Engineer: Which surface of the target does this antibody Fv cover?

Analyst: It covers a patch of strands, adjoining loops and helical side chains on a ferrous iron transporter FeoA-like domain-containing protein from Clostridia. All the structures and binding changes we discuss are computed predictions, not observations.

Engineer: The target sequence is: MKNHIIKEYKPTLLNDINSGEIVKVKEIMGGRNCRNKLMEIGILEGTPIRVLSNSGGPLIVMVGNSRFALGHGMAQKIAVV

The starting Fv is: VH: EVQLVESGGGLVQPGGSLRLSCAASGFTIYDYPFHWVRQAPGKGLEWVASIFPVLSETSYADSVKGRFTISADTSKNTAYLQMNSLRAEDTAVYYCARQREDDEIYRLDEGAFDYWGQGTLVTVSS VL: DIQMTQSPSSLSASVGDRVTITCRASQSISDDVAWYQQKPGKAPKLLIYSHNKLQSGVPSRFSGSRSGTDFTLTISSLQPEDFATYYCQQGRYGSTGPTFGQGTKVEIK

Backbone model:
Amino acid sequence: MKNHIIKEYKPTLLNDINSGEIVKVKEIMGGRNCRNKLMEIGILEGTPIRVLSNSGGPLIVMVGNSRFALGHGMAQKIAVV
Amino acid sequence: EVQLVESGGGLVQPGGSLRLSCAASGFTIYDYPFHWVRQAPGKGLEWVASIFPVLSETSYADSVKGRFTISADTSKNTAYLQMNSLRAEDTAVYYCARQREDDEIYRLDEGAFDYWGQGTLVTVSS
Amino acid sequence: DIQMTQSPSSLSASVGDRVTITCRASQSISDDVAWYQQKPGKAPKLLIYSHNKLQSGVPSRFSGSRSGTDFTLTISSLQPEDFATYYCQQGRYGSTGPTFGQGTKVEIK
């Protein structure tokens, strides 16, 4: 791996993704209840998520063919790539 | 406190026009889907139109498509329903309603309406 | 196009009775069914969302359930303030939009 950059690891969170971007779930950092609620709507490691809006209200996302509003507390528990 | 207040109803002849307003307080309408639902005298509830301002999305019932236009003015925190080419069957009380928010996760393409205005009567009659 | 067929259209009941109202969806739909109460001259009031979740401030005597395409509102012990008309709603937006049942009037006696 040329140009290796050593930095403090800090995961990118879904909560920080701008409107219009597509990301994939890397890790869900919540407890069992959080993981279960997210899995029920199809959010698990590897799931593509399109952020439709992140403009001060809840995060508006597309997962598969369904749109969801995620509270910021929930979106902060989802690490993405 | 969340509050919705409709206005602009009245008596109009067939083929006429009216503009309804839904003034919102206690929240910012930009972030919420808004709905117009009507109820003819002695009848049930019928969805008319929806707007989701943050995504610039609108949808209409087939019965009003092409005649009614839903819009929002976020600077006034107000939604509107422009009703043209009115017919006798459009006679109803018109409610505006807000889609319910959950503080964790909720599905946007489906949902319940948690706050309703008191309604404004539109009568289309010769 | 999703139709919600609500039954019965009316019923008479006494205070303290258990009341059950049913809505049948014309096709398979999600759990996102709501129930509303409406009194004469008033706007509808949300009781139940997501077929079985109680809206904040609604008494626990109201409950919702599902079996296949049949959705049920139950009032476990009818109170004087519960005499009203009740509507179910599937909440889908899109080409057909949300649809309501035709209503069930719950009357004294």

Numbering runs sequentially along each chain, without an antibody scheme. Each round modifies the best design so far, the parent sequence.

The first round puts tyrosine in place of heavy-chain Asp31, which grazes target Gly57, and isoleucine in place of heavy-chain Gly111, which makes no steady target contact. Does this undermine what the parent sequence does well?

Analyst: No, the prediction is that it builds on it, and both mutations carry forward. Tyr31 in CDR-H1 lies against target Gly56, Gly57 and Pro58, while Ile111 in CDR-H3 stays off the target. Heavy-chain Tyr32 also gains contact with Pro58. A glycine-rich loop offers exposed backbone that may suit a flat ring, but the credit cannot be divided between the mutations.

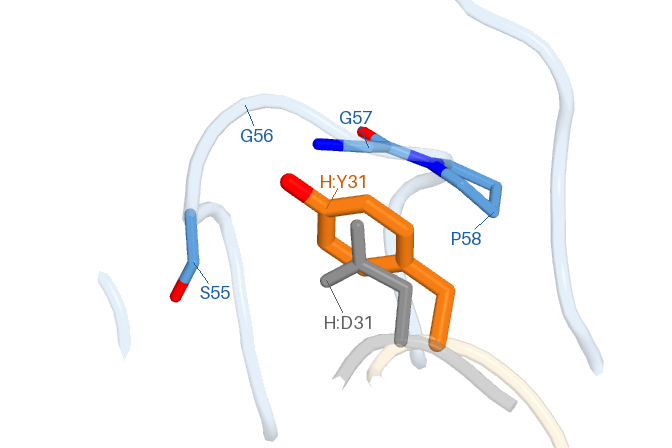
Tyrosine in place of heavy-chain Asp31 beside target Ser55 to Pro58, with the old side chain gray, the new one orange and the target blue. Throughout, dashed lines are the polar contacts of just the one model drawn; the discussion ignores those that don't recur across predictions.

Engineer: Next is isoleucine in place of light-chain Pro98, a CDR-L3 residue with no steady target contact. How does it compare with the parent sequence?

Analyst: It is predicted to bind worse, so proline stays. Ile98 makes no steady contact either, and the interface does not explain the decline. Proline may help hold the loop's shape.

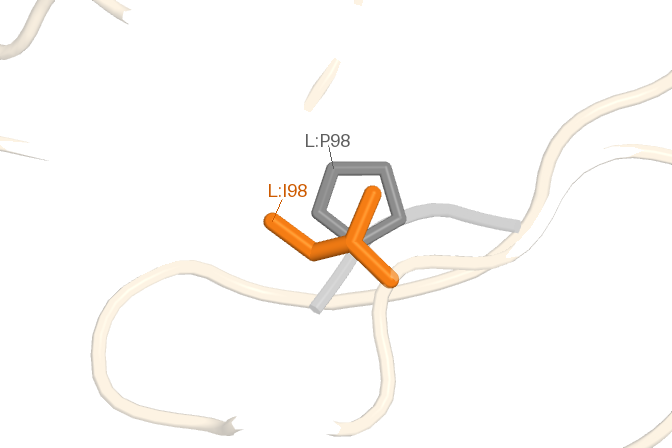
Isoleucine in place of light-chain Pro98, with no target residue close enough to draw.

Engineer: In CDR-H3, take phenylalanine in place of heavy-chain Ile105 and leucine in place of heavy-chain Tyr106. Ile105 nestles among target Lys37, Leu38, Ile41, Leu70 and Met74. Tyr106 rests on target Ala69 and shares a backbone hydrogen bond with it. Is binding lost?

Analyst: Yes, predicted binding declines, and both are dropped. Leu106 keeps the Ala69 contacts, but Phe105 reaches only Ile41 and Leu70. A rigid ring probably fits this hydrophobic pocket less well than a branched chain, though the mutations are not separated.

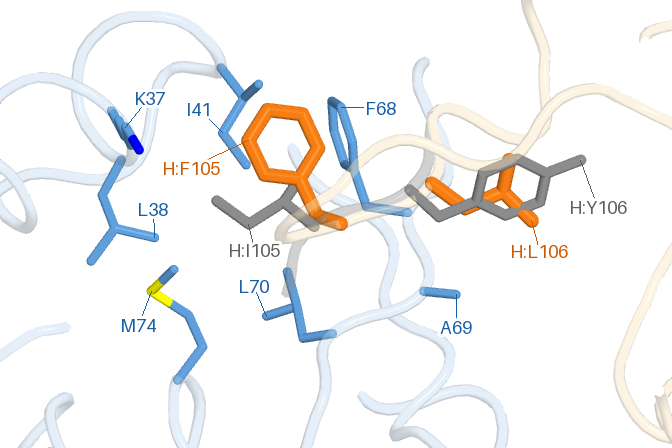
Phenylalanine and leucine in place of heavy-chain Ile105 and Tyr106, near target Leu38, Ile41, Ala69 and Leu70.

Engineer: Now isoleucine in place of heavy-chain Glu101 and asparagine in place of heavy-chain Glu110. Neither glutamate steadily touches the target. Is this predicted to be an improvement?

Analyst: Yes, an improvement, and both join the parent sequence. Ile101 just brushes target Ala69, and Asn110 makes no steady contact. Heavy-chain Tyr31 gains a hydrogen bond to the target's Ser55 backbone and heavy-chain Leu55 reaches target Ile60, while some contacts elsewhere go, including Tyr106's packing against Ala69. Removing two unpartnered charges from the acidic CDR-H3 may help it settle.

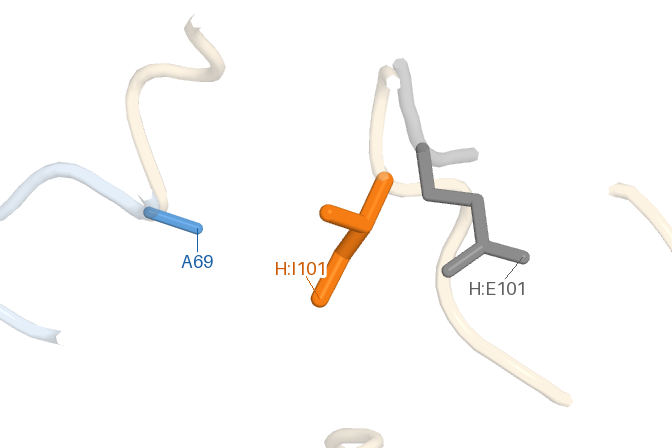
Isoleucine in place of heavy-chain Glu101, near target Ala69.

Engineer: Heavy-chain Tyr106 now has only its backbone hydrogen bond to target Ala69. Does threonine in its place undermine the parent sequence?

Analyst: No, in the model it builds on it, and threonine is kept. The backbone bond remains, heavy-chain Ile101 now sits against Ala69, and heavy-chain Tyr31 against target Ser55. This stretch of CDR-H3 pairs with a target strand, and threonine's branched side chain favors an extended backbone, so it plausibly supports the pairing.

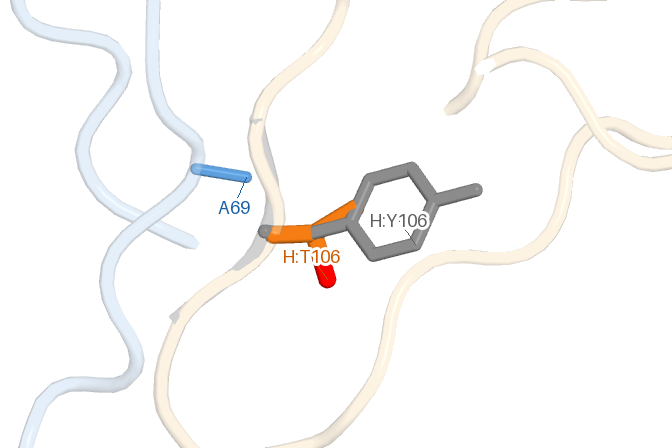
Threonine in place of heavy-chain Tyr106, beside target Ala69.

Engineer: Consider serine in place of heavy-chain Tyr30, which grazes target Ser55, and threonine in place of heavy-chain Val54, which lightly touches target Ser53, Ser55 and Ile60. How does that compare?

Analyst: It is expected to bind comparably, so the parent sequence stands. Thr54 in CDR-H2 meets Ser53 and hydrogen-bonds to it, Ser30 has no steady contact, and heavy-chain Tyr31 loses its hold on Ser55. The gains and losses may cancel.

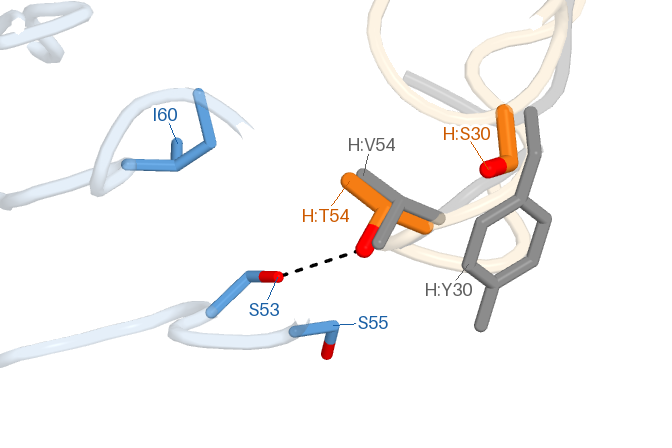
Serine and threonine in place of heavy-chain Tyr30 and Val54, near target Ser53, Ser55 and Ile60.

Engineer: Next come aspartate in place of heavy-chain Glu57, which forms a salt bridge with target Arg67, and glutamine in place of light-chain Arg92, which has no steady contact. Is binding lost?

Analyst: No, it is preserved in the prediction, though neither mutation is adopted. Asp57 keeps the salt bridge and Gln92 stays off the target. The long, flexible arginine can apparently reach either acid.

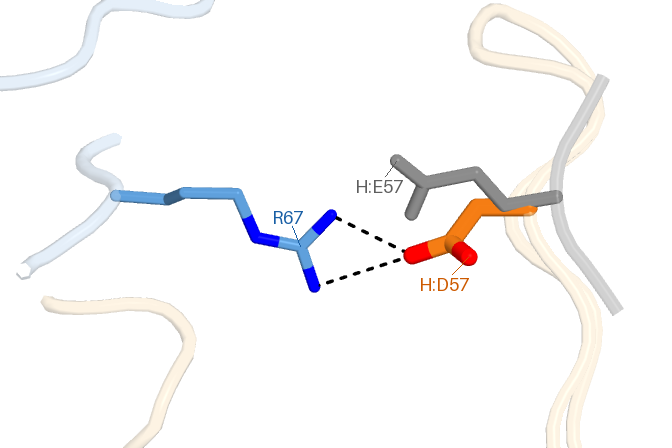
Aspartate in place of heavy-chain Glu57, beside target Arg67.

Engineer: Take valine in place of heavy-chain Ile105, the pocket residue, and proline in place of heavy-chain Leu108, which lies against target Arg67 and Phe68 and shares a backbone hydrogen bond with Arg67. Is that predicted to improve on the parent sequence?

Analyst: No, it is a large step backward, and both are discarded. Val105 keeps target Ile41, Leu70 and Met74 but loses Lys37 and Leu38. Pro108 touches the same residues as leucine, yet the hydrogen bond is gone, and proline has no amide hydrogen to donate. An underfilled pocket and broken strand pairing could each contribute.

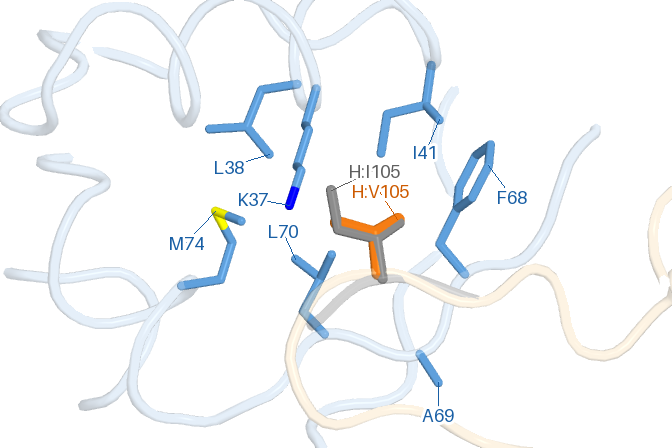
Valine in place of heavy-chain Ile105, among target Lys37, Leu38, Ile41, Leu70 and Met74.

Engineer: Now asparagine in place of heavy-chain Tyr31, which covers target Ser55 through Pro58 and bonds to the Ser55 backbone, and glutamate in place of heavy-chain Asp109, which skims target Arg67. Does that undermine anything?

Analyst: No, predicted binding keeps pace, and the parent sequence is unchanged. Asn31 touches only target Gly57, while Glu109 hydrogen-bonds to the Arg67 backbone. Either that bond compensates, or the tyrosine contributes less than its contacts suggest.

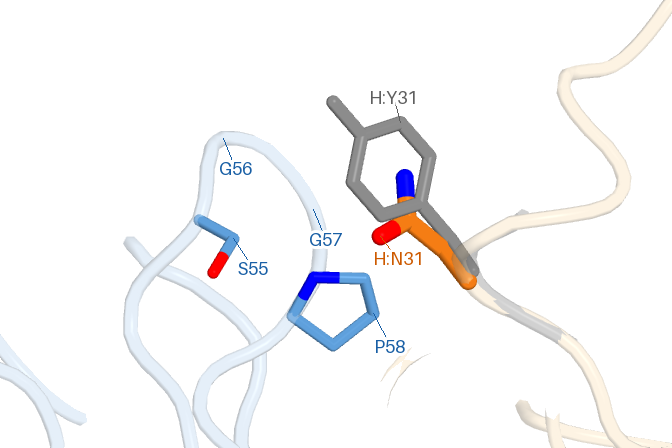
Asparagine in place of heavy-chain Tyr31, beside target Ser55 to Pro58.

Engineer: What about serine in place of heavy-chain Thr106, backbone-bonded to target Ala69, with glutamate in place of heavy-chain Arg107, which leans on target Phe68? How does the binder compare?

Analyst: It binds worse in the model, so neither is kept. Both new residues retain those contacts, leaving the cause unclear. Serine may support the strand less well, or glutamate may suit the aromatic ring less well than arginine does.

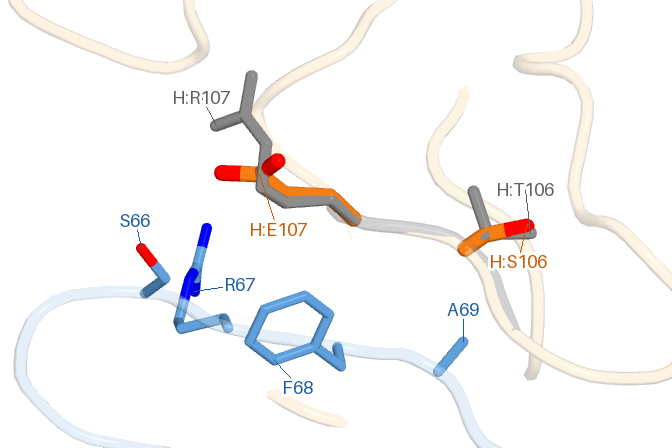
Serine and glutamate in place of heavy-chain Thr106 and Arg107, along target Ser66 to Ala69.

Engineer: Next is proline in place of heavy-chain Val54, with its light contacts to target Ser53, Ser55 and Ile60, and histidine in place of light-chain Gln55, which has no steady contact. Is binding lost?

Analyst: No, it is predicted to hold, and the parent sequence stays. Pro54 only grazes Ser53, and His55 remains off the target. Both positions seem peripheral.

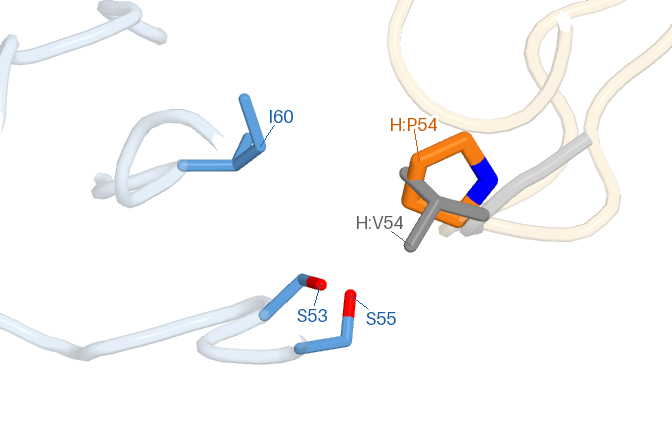
Proline in place of heavy-chain Val54, near target Ser53, Ser55 and Ile60.

Engineer: Suppose the only mutation is aspartate back in place of heavy-chain Tyr31, which spans target Ser55 to Pro58. Is that predicted to be an improvement?

Analyst: No, roughly equal, so tyrosine remains. Asp31 touches only Pro58 and lacks the Ser55 hydrogen bond. The ring's broad contact therefore seems dispensable in this background, which cautions against crediting it with the first round's gain.

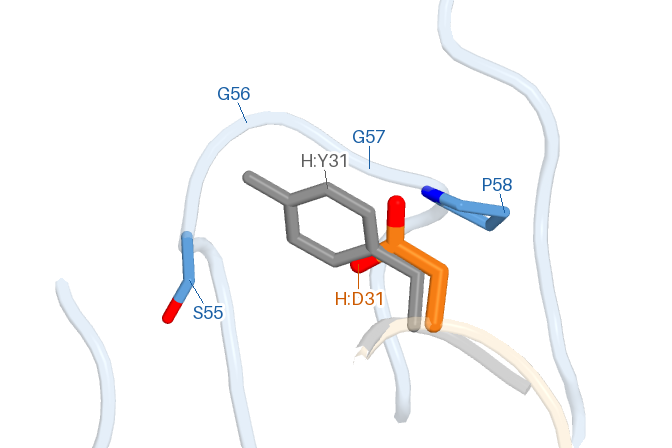
Aspartate in place of heavy-chain Tyr31, beside target Ser55 to Pro58.

Engineer: Take tryptophan in place of heavy-chain Ile105, in the pocket, and phenylalanine in place of heavy-chain Leu108, on target Arg67 and Phe68. Does this undermine the parent sequence?

Analyst: Yes, severely in the prediction, and both are rejected. Trp105 touches only target Ile41 and Phe68, suggesting it is too bulky to enter the pocket. Phe108 keeps its backbone bond and contact with Arg67 but loses Phe68. Either ring could be responsible.

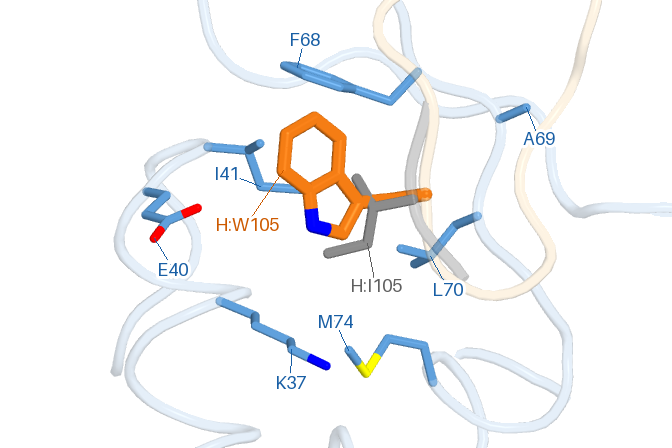
Tryptophan in place of heavy-chain Ile105, near target Lys37, Ile41, Phe68, Leu70 and Met74.

Engineer: How does the binder compare with glycine in place of heavy-chain Ile101, which rests on target Ala69?

Analyst: Computed binding is comparable, and isoleucine stays. Gly101 makes no steady contact, but heavy-chain Leu108 now covers Ala69. The earlier gain may thus owe more to removing glutamate, or to heavy-chain Asn110, than to isoleucine's bulk.

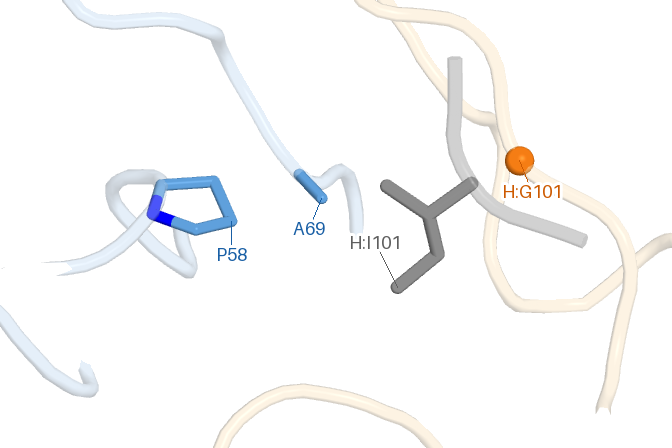
Glycine in place of heavy-chain Ile101, near target Pro58 and Ala69.

Engineer: Is binding lost with isoleucine in place of heavy-chain Val54, which brushes target Ser53, Ser55 and Ile60?

Analyst: No, the model has it preserved, and valine is retained. Ile54 sits more firmly against all three, while heavy-chain Tyr31 loses its packing against Ser55. Extra contact at this rim appears to add little.

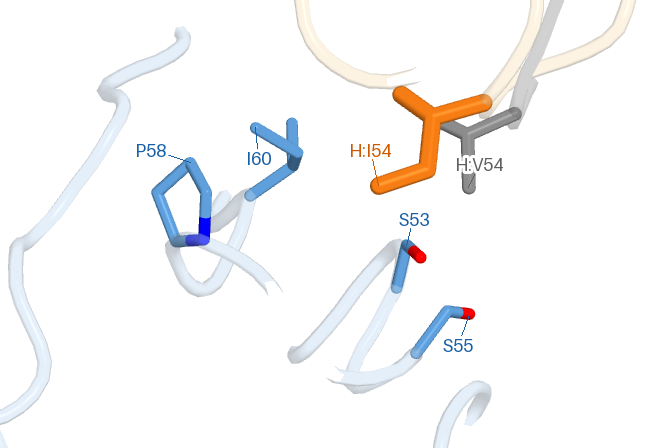
Isoleucine in place of heavy-chain Val54, near target Ser53, Ser55, Pro58 and Ile60.

Engineer: Which design is best overall?

Analyst: The one from the fifth round, with heavy-chain Tyr31, Ile101, Thr106, Asn110 and Ile111 and an unchanged light chain. It is predicted to bind far better than the start, with a confidently modelled interface.

Its sequence is: VH: EVQLVESGGGLVQPGGSLRLSCAASGFTIYYYPFHWVRQAPGKGLEWVASIFPVLSETSYADSVKGRFTISADTSKNTAYLQMNSLRAEDTAVYYCARQRIDDEITRLDNIAFDYWGQGTLVTVSS VL: DIQMTQSPSSLSASVGDRVTITCRASQSISDDVAWYQQKPGKAPKLLIYSHNKLQSGVPSRFSGSRSGTDFTLTISSLQPEDFATYYCQQGRYGSTGPTFGQGTKVEIK

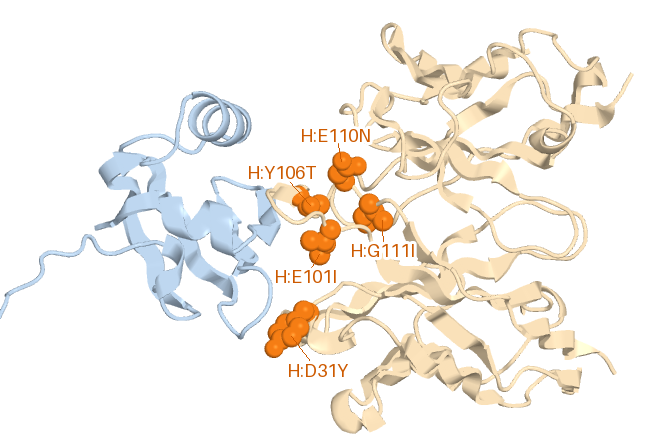
The final complex, with the target pale blue, the binder pale orange and side chains that differ from the start as orange spheres.

Engineer: So what does this target want from a binder?

Analyst: The predictions favor a CDR-H3 that pairs with the target's backbone, through heavy-chain Glu104, Thr106 and Leu108 bonding to target Gly71, Ala69 and Arg67. They favor isoleucine at heavy-chain 105, in the pocket of target Lys37, Leu38, Ile41, Leu70 and Met74, threonine at 106, and arginine and leucine at 107 and 108 against target Phe68. Salt bridges flank this core, from heavy-chain Glu104 to target Lys37 and from either acid at heavy-chain 57 to target Arg67. Heavy-chain Phe52 and Leu55 cover target Ile60, while heavy-chain 31, 54 and 101 tolerate varied side chains.

The predictions disfavor replacing light-chain Pro98 with isoleucine. On evidence from paired mutations only, they also argue against valine or aromatic rings at heavy-chain 105, proline or phenylalanine at 108, serine at 106 with glutamate at 107, and keeping both glutamates at 101 and 110.